Substitutions in a minibinder against UPF0738 protein MJG50_12915

The target was the UPF0738 protein MJG50_12915 from Bacillaceae, and the sequence used may represent one domain of it.

Target sequence: MQKHIEINNFQLLNDKLMLEGNCSNISTDSLKASGQMLVDSDSYAFIYKLENEQEYIYVRLTIELWTALKNVINNRLPVVLQLNGLKIELENIIEELTYLISNIEGNANYGEEMVAKVEEAFL

Starting minibinder, 93 residues: NLEKLKKGIDKLIEQFRKMKAKGESVDKIDKKLLEKVIKSGSEIKESKYAGNIQSVLSSIKNVVKNKKDPEAVSELIDLMQKLAELWYEADTE

Computed backbone of the complex, before any changes:
């Protein structure tokens, strides 16, 4: 059973970034933003954690989103995830993403290609 | 085991980031929480990431033992983020 939400589509608006996520086979009852992120360096993704009372659900923010995420950081835009009829603001994403980017910059522990891709997209 | 490790990793990362911002030494870490994270991680045996988890836990123990270095808190943050990545891989395999 996959715990991932993949992003099917996104739209950068003047006042926010909208993400459309695939929530097939995932219950959205009591689902909320955790405000925490991590890095998946093997698949070149930032992971935003959602949670319910039992587990984390992981939103994968892959490379095709990174240009939009750079815009989010630069313009301090909110990011809203839409799951069918549910909208969740990804709280704290700018702070978390900025911290992860700074931690990856020049850091060989993340792997040469991950570092290069992050530096190209965000720095 | 994975659930206990999840909560401990997240708390330690938050604490270590605050410690770095304040310039605090590793002497100020929550040793009880760190021991719980190390114990929970060491009990993971059935994941293909168990060996990598043990290696990162050993590195964390070594850094804490070499305390008083201002760079030690930054190194612990790197190691805890790697541990969080390995936990994520184990949680989703």

The site on the target lay across strands bearing Leu38, Ile47, Lys49, Tyr56 and Tyr58. It also took in Lys3, His4 and Gln36, an acidic stretch from Asp40 to Asp42, a loop from Asn52 to Glu55, and helical residues including Glu96, Tyr99 and Asn103. All structures and binding outcomes described here were computed, and none was measured experimentally.

The starting binder met this site with helices 1 and 4. Each design was compared with the reference, meaning the best design up to that point, beginning with the starting sequence.

The D91Y variant showed greatly reduced predicted binding to the target. In helix 4 of the binder, Asp91 had formed a salt bridge with target Lys3 and a hydrogen bond with target Tyr58. The variant could not be placed reliably on the target, so its contacts were unknown. A bulky ring may have been hard to accommodate here. The starting design remained the reference.

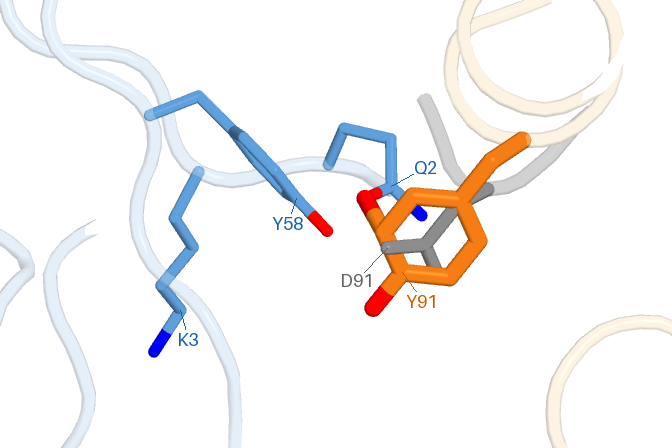
Binder substitution D91Y beside target Gln2, Lys3 and Tyr58, with the old side chain in gray, the new one in orange and target residues in blue. Throughout, dashed lines are the polar contacts of just the one model drawn; the text goes by what most predictions agree on, which may be fewer bonds.

Predicted affinity for the D10T variant went down. Binder Asp10, in helix 1, had rested against target Gln36, paired with target Lys49 and hydrogen-bonded to target Tyr56. No dependable model of the new complex emerged, but threonine is neutral and cannot form the salt bridge, which plausibly accounted for the loss. Asp10 was retained.

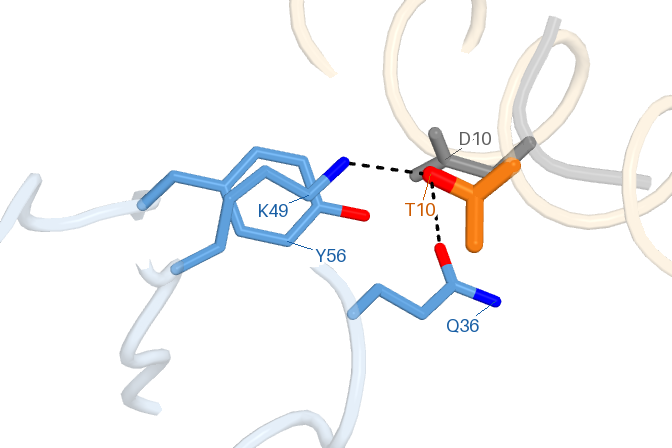
Binder substitution D10T with target Gln36, Lys49 and Tyr56.

E3F strengthened predicted binding to the target. Binder Glu3, early in helix 1, had only grazed target Gln54, whereas Phe3 lay against target Glu53, Gln54, Glu55 and Tyr56. The ring probably offered this loop a broader packing surface, while also removing a negative charge from an acidic neighborhood. Elsewhere, binder Glu85 exchanged its hydrogen bonds to target Ser41 for bonding to the backbone of target Val39. This design became the reference.

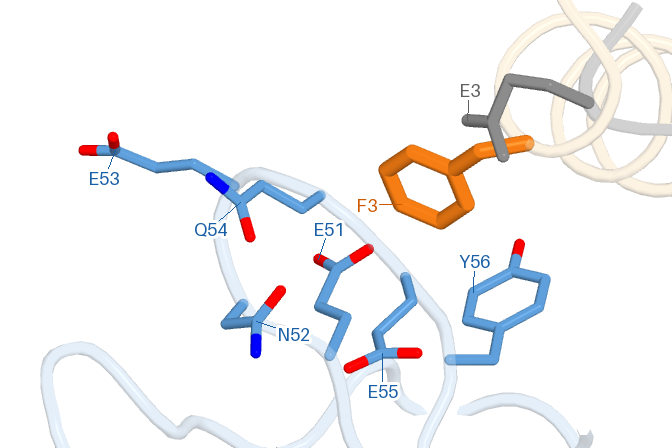
Binder substitution E3F with target residues Glu51 to Tyr56.

The E89K variant showed improved binding in the prediction. Glu89, in binder helix 4, had sat close to target Asp40 and Asp42, which carry the same charge. Lys89 formed salt bridges with both and packed against Asp42, so the gain most likely came from turning repulsion into attraction. E89K was carried forward alongside E3F.

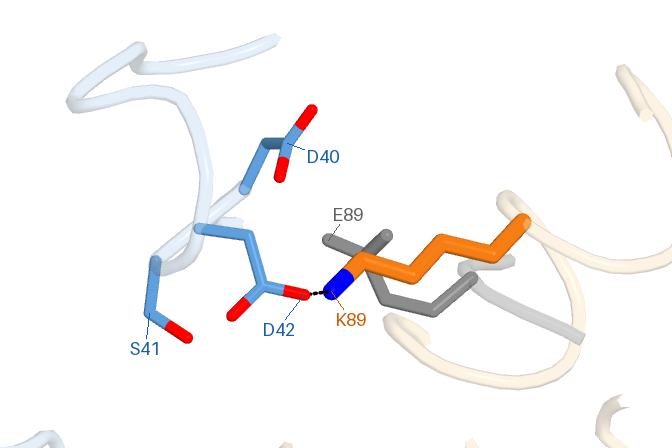
Binder substitution E89K with target Asp40, Ser41 and Asp42.

Computed affinity for the K22N variant stayed about the same. Neither lysine nor asparagine at this position in binder helix 1 kept up any contact with the target, consistent with a position outside the interface. The substitution was not adopted.

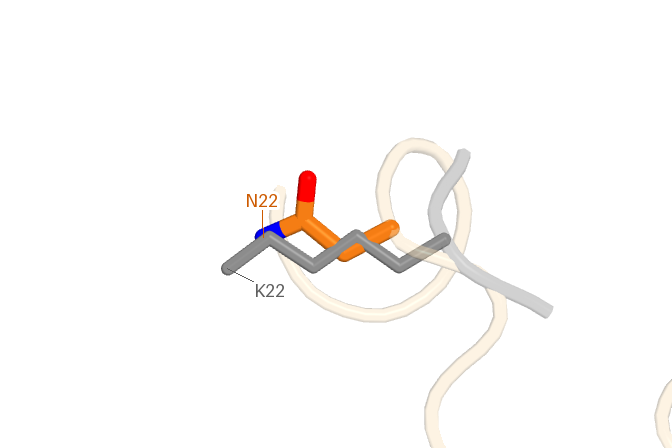
Binder substitution K22N, with no target residue near enough to be drawn.

Y88I weakened modelled binding. Binder Tyr88, in helix 4, had nestled among target His4, Leu38, Asp40, Ile47 and Tyr58, with a hydrogen bond to His4. Of these, Ile88 reached only Leu38 and Tyr58, and binder Asp91 also lost its hydrogen bond to target Tyr58. A shorter, branched side chain apparently could not span the surface that the ring had covered, and new contacts elsewhere did not compensate. Tyr88 was kept.

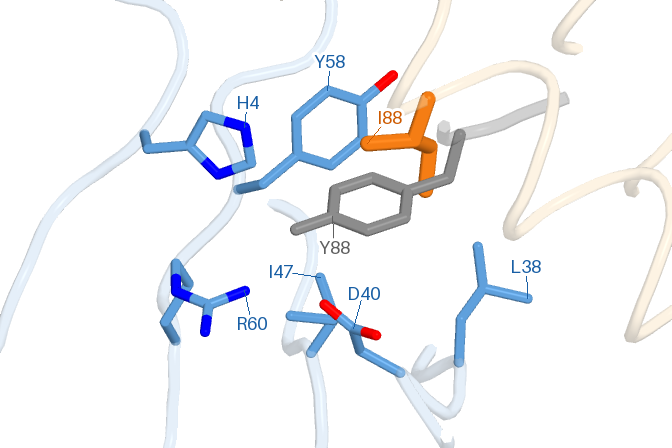
Binder substitution Y88I with target His4, Leu38, Asp40, Ile47, Tyr58 and Arg60.

The variant combining E85Y and D91Y showed sharply reduced predicted binding. Binder Glu85, in helix 4, had hydrogen-bonded to the side chain and backbone of target Ser41 in the reference, whereas Tyr85 bonded to target Asp40 and Asp42. Binder Tyr91 gave up the salt bridge to target Lys3, but packed against target Lys3, Tyr56 and Tyr58 and made hydrogen bonds involving backbone atoms. These new contacts did not readily explain so large a drop. D91Y had been very damaging alone and may have been so again, but the share of E85Y could not be separated. Neither was kept.

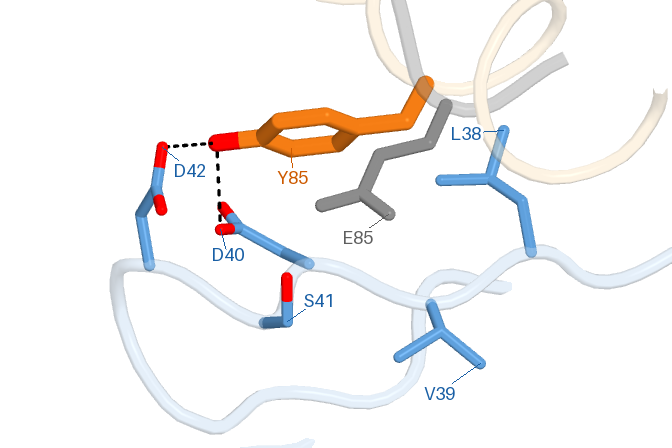
Binder substitution E85Y with target residues Leu38 to Asp42.

Predicted affinity for the variant carrying I77L and Y88F fell. In binder helix 4, Ile77 had lightly brushed target Asn103, and Leu77 made no persistent contact. Phe88 preserved the packing against target Leu38, Asp40, Ile47 and Tyr58 but no longer bonded to or touched target His4. Binder Thr92 also left that histidine, and binder Lys89 lost its salt bridge to target Asp40. As with Y88I, this suggested that the link from the tyrosine hydroxyl to His4 mattered, although an effect of I77L could not be excluded. The reference was unchanged.

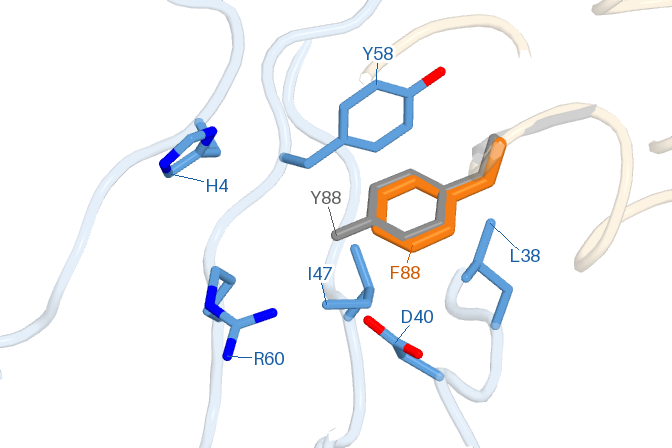
Binder substitution Y88F with target His4, Leu38, Asp40, Ile47, Tyr58 and Arg60.

E14I strengthened computed binding to the target. Glu14, in binder helix 1, had no lasting target contact, and Ile14 made only a glancing one with target Gln36. The contacts therefore explained little of the gain, which might instead have reflected local packing within the binder or the removal of a negative charge. E14I joined E3F and E89K in the reference.

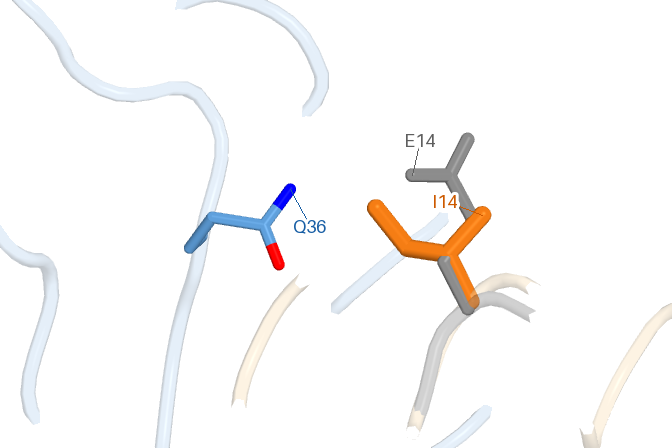
Binder substitution E14I with target Gln36.

The E85F variant showed essentially unchanged predicted binding. Binder Glu85 had hydrogen-bonded to target Ser41 at the price of lying near target Asp40 and Asp42, while Phe85 simply leaned on Asp40. Binder Tyr88 also moved its hydrogen bond from target His4 to target Asp40, so its hydroxyl could apparently take another partner. Relief of repulsion may have roughly offset the lost bonds to Ser41. Glu85 stayed in the reference.

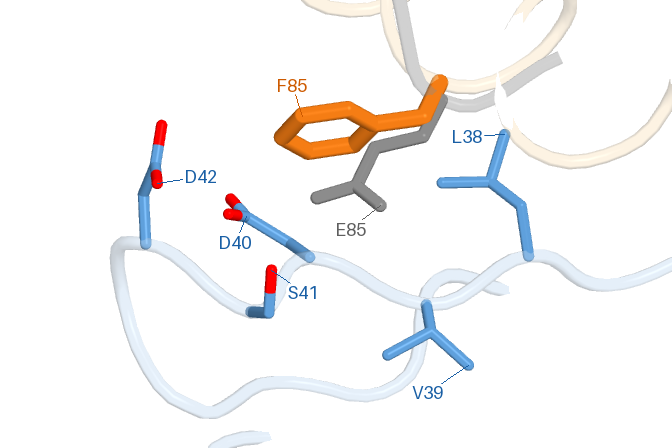
Binder substitution E85F with target residues Leu38 to Asp42.

Predicted affinity for the variant with K6G and D91E went up. Binder Lys6, in helix 1, had packed against target Tyr56 but lay near the positive charge of target Lys3. Gly6 removed that repulsion and only skimmed target Lys49 and Tyr56. Binder Glu91 kept the salt bridge to Lys3 while losing contact with target Tyr58. In addition, the backbone of binder Lys7 gained a hydrogen bond to target Tyr56, and binder Trp87 reached target Leu38. Removing the lysine side chain may have let helix 1 settle closer, though this design alone could not apportion the credit. Both substitutions were carried forward.

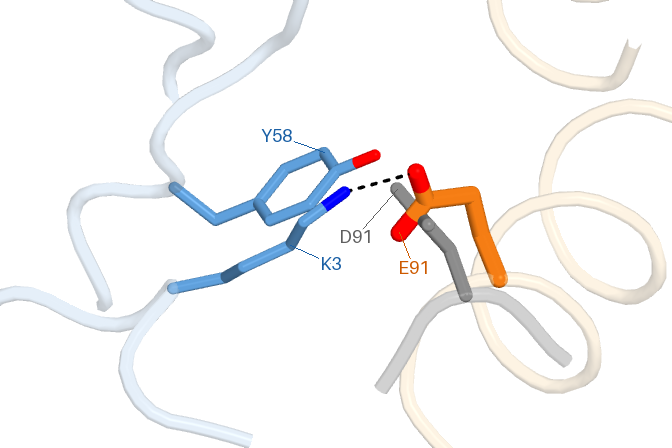
Binder substitution D91E with target Lys3 and Tyr58.

W87L left modelled binding about the same. Trp87, in binder helix 4, had lain against target Leu38, Tyr56 and Tyr58, whereas Leu87 did not consistently reach the target. Meanwhile binder Phe3 gained packing with target Glu51, and binder Tyr88 a hydrogen bond to target Arg60. Either these compensated, or the tryptophan contributed less than its contacts implied. The reference kept Trp87.

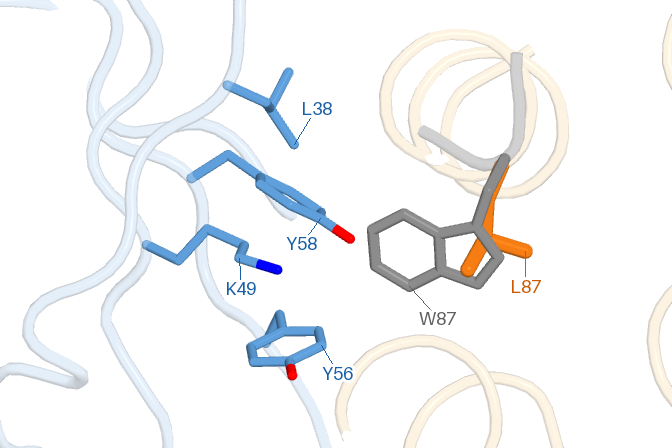
Binder substitution W87L with target Leu38, Lys49, Tyr56 and Tyr58.

The variant with K82T and E85V showed reduced predicted binding. In binder helix 4, Lys82 had made marginal contact with target Asn109, which Thr82 did not maintain. Val85 lost the hydrogen bonds to target Ser41 and scarcely reached target Leu38 and Val39. Binder Asp78 also lost its bonds to target Asn103 and Asn107. Both new residues branch at the beta carbon, which tends to disfavor a helix, so either could have contributed. Neither was adopted.

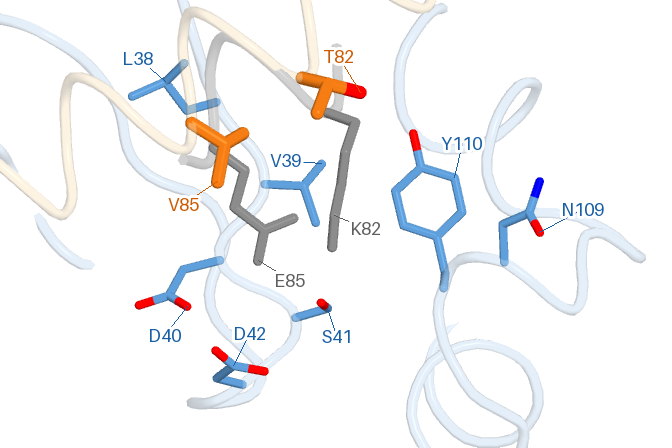
Binder substitutions E85V and K82T with target residues Leu38 to Asp42, Asn109 and Tyr110.

Computed affinity for the E91D variant stayed about level. Restoring aspartate at binder position 91 preserved the salt bridge with target Lys3 and recovered packing and hydrogen bonding with target Tyr58. Because the two acids performed alike with Gly6 present, the earlier gain from K6G and D91E was most likely due to K6G. The reference retained Glu91.

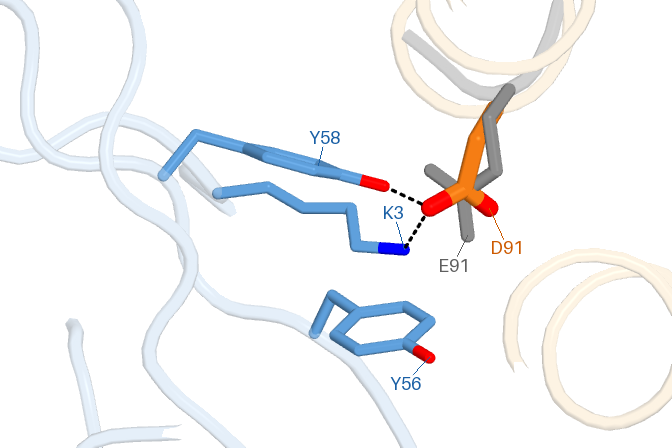
Binder substitution E91D with target Lys3, Tyr56 and Tyr58.

E85D weakened predicted binding to the target. Binder Glu85 had stretched along target Val39, Asp40 and Ser41 and hydrogen-bonded to the serine. The shorter Asp85 engaged only Val39, bonding to its backbone. As in the design containing Val85, binder Asp78 lost its hydrogen bonds and binder Trp87 parted from target Leu38. Since phenylalanine had been tolerated, reach seemed to matter more than charge at position 85. The substitution was set aside.

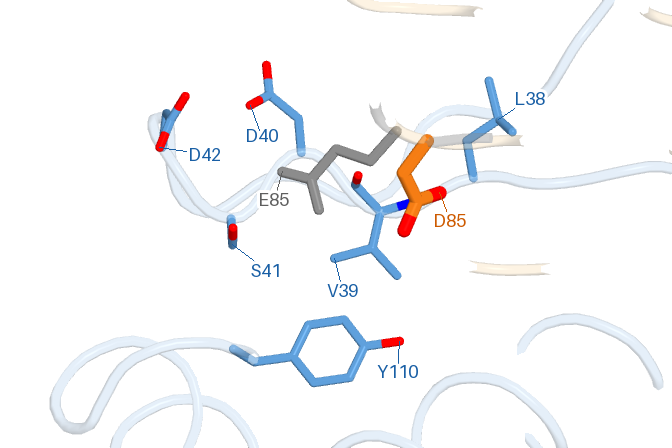
Binder substitution E85D with target residues Leu38 to Asp42 and Tyr110.

The E91A variant showed about the same predicted binding as the reference. Binder Ala91 could not form the salt bridge that Glu91 had made with target Lys3, but its backbone hydrogen-bonded to that residue, and binder Trp87 gained contact with target Lys49. The salt bridge thus appeared dispensable in this background, which pointed to bulk, more than lost charge, as the trouble with tyrosine at position 91. E91A was not carried forward.

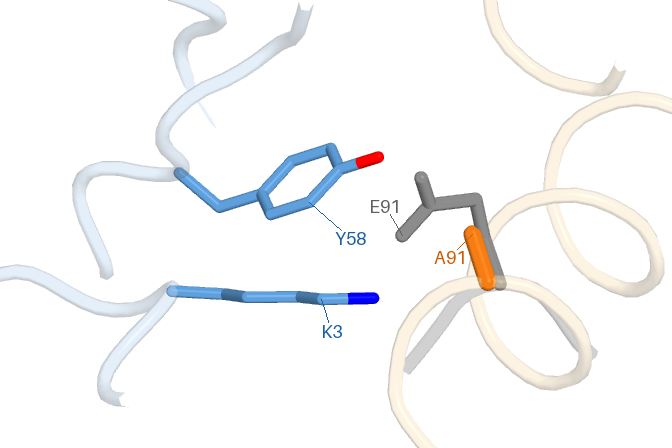
Binder substitution E91A with target Lys3 and Tyr58.

The best design overall carried E3F, K6G, E14I, E89K and D91E. It was predicted to bind far better than the starting design, and its interface was modelled with confidence.

Final sequence: NLFKLGKGIDKLIIQFRKMKAKGESVDKIDKKLLEKVIKSGSEIKESKYAGNIQSVLSSIKNVVKNKKDPEAVSELIDLMQKLAELWYKAETE

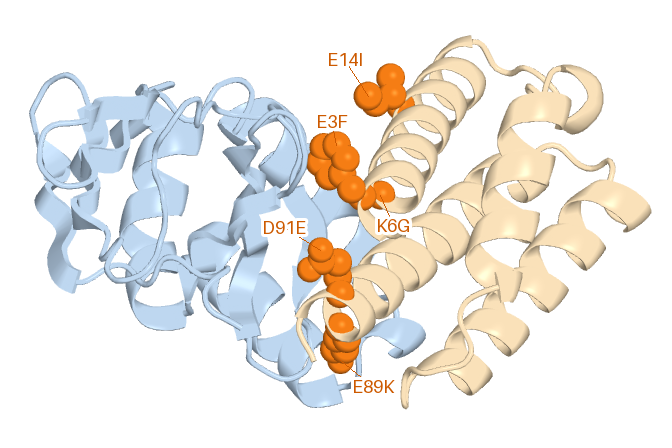
The whole final complex, with the target in pale blue, the binder in pale orange and the side chains that differ from the start as orange spheres.

Taken together, the predictions favored a binder that covered the target's strands while respecting the charges around them. In binder helix 1, they preferred an aromatic ring at position 3 against target Glu53 to Tyr56, and aspartate at position 10 to pair with target Lys49. Glycine was favored over lysine at position 6, near target Lys3, and isoleucine over glutamate at position 14, for less evident reasons. Binder Lys7 and Arg17 formed salt bridges with target Glu51 and Glu96, respectively, but were never varied.

In binder helix 4, the predictions favored tyrosine at position 88, with its ring on the hydrophobic strand surface and its hydroxyl available for hydrogen bonding, and lysine at position 89, facing target Asp40 and Asp42. Position 85 suited a side chain with reach, either glutamate or phenylalanine. Position 87 tolerated leucine, and position 91 accepted aspartate, glutamate or alanine. The choices to avoid, by these predictions, were threonine at position 10, aspartate at 85, isoleucine at 88, glutamate at 89 and, above all, tyrosine at 91. Valine or tyrosine at 85 and phenylalanine at 88 were also suspect, although each was examined only alongside another substitution.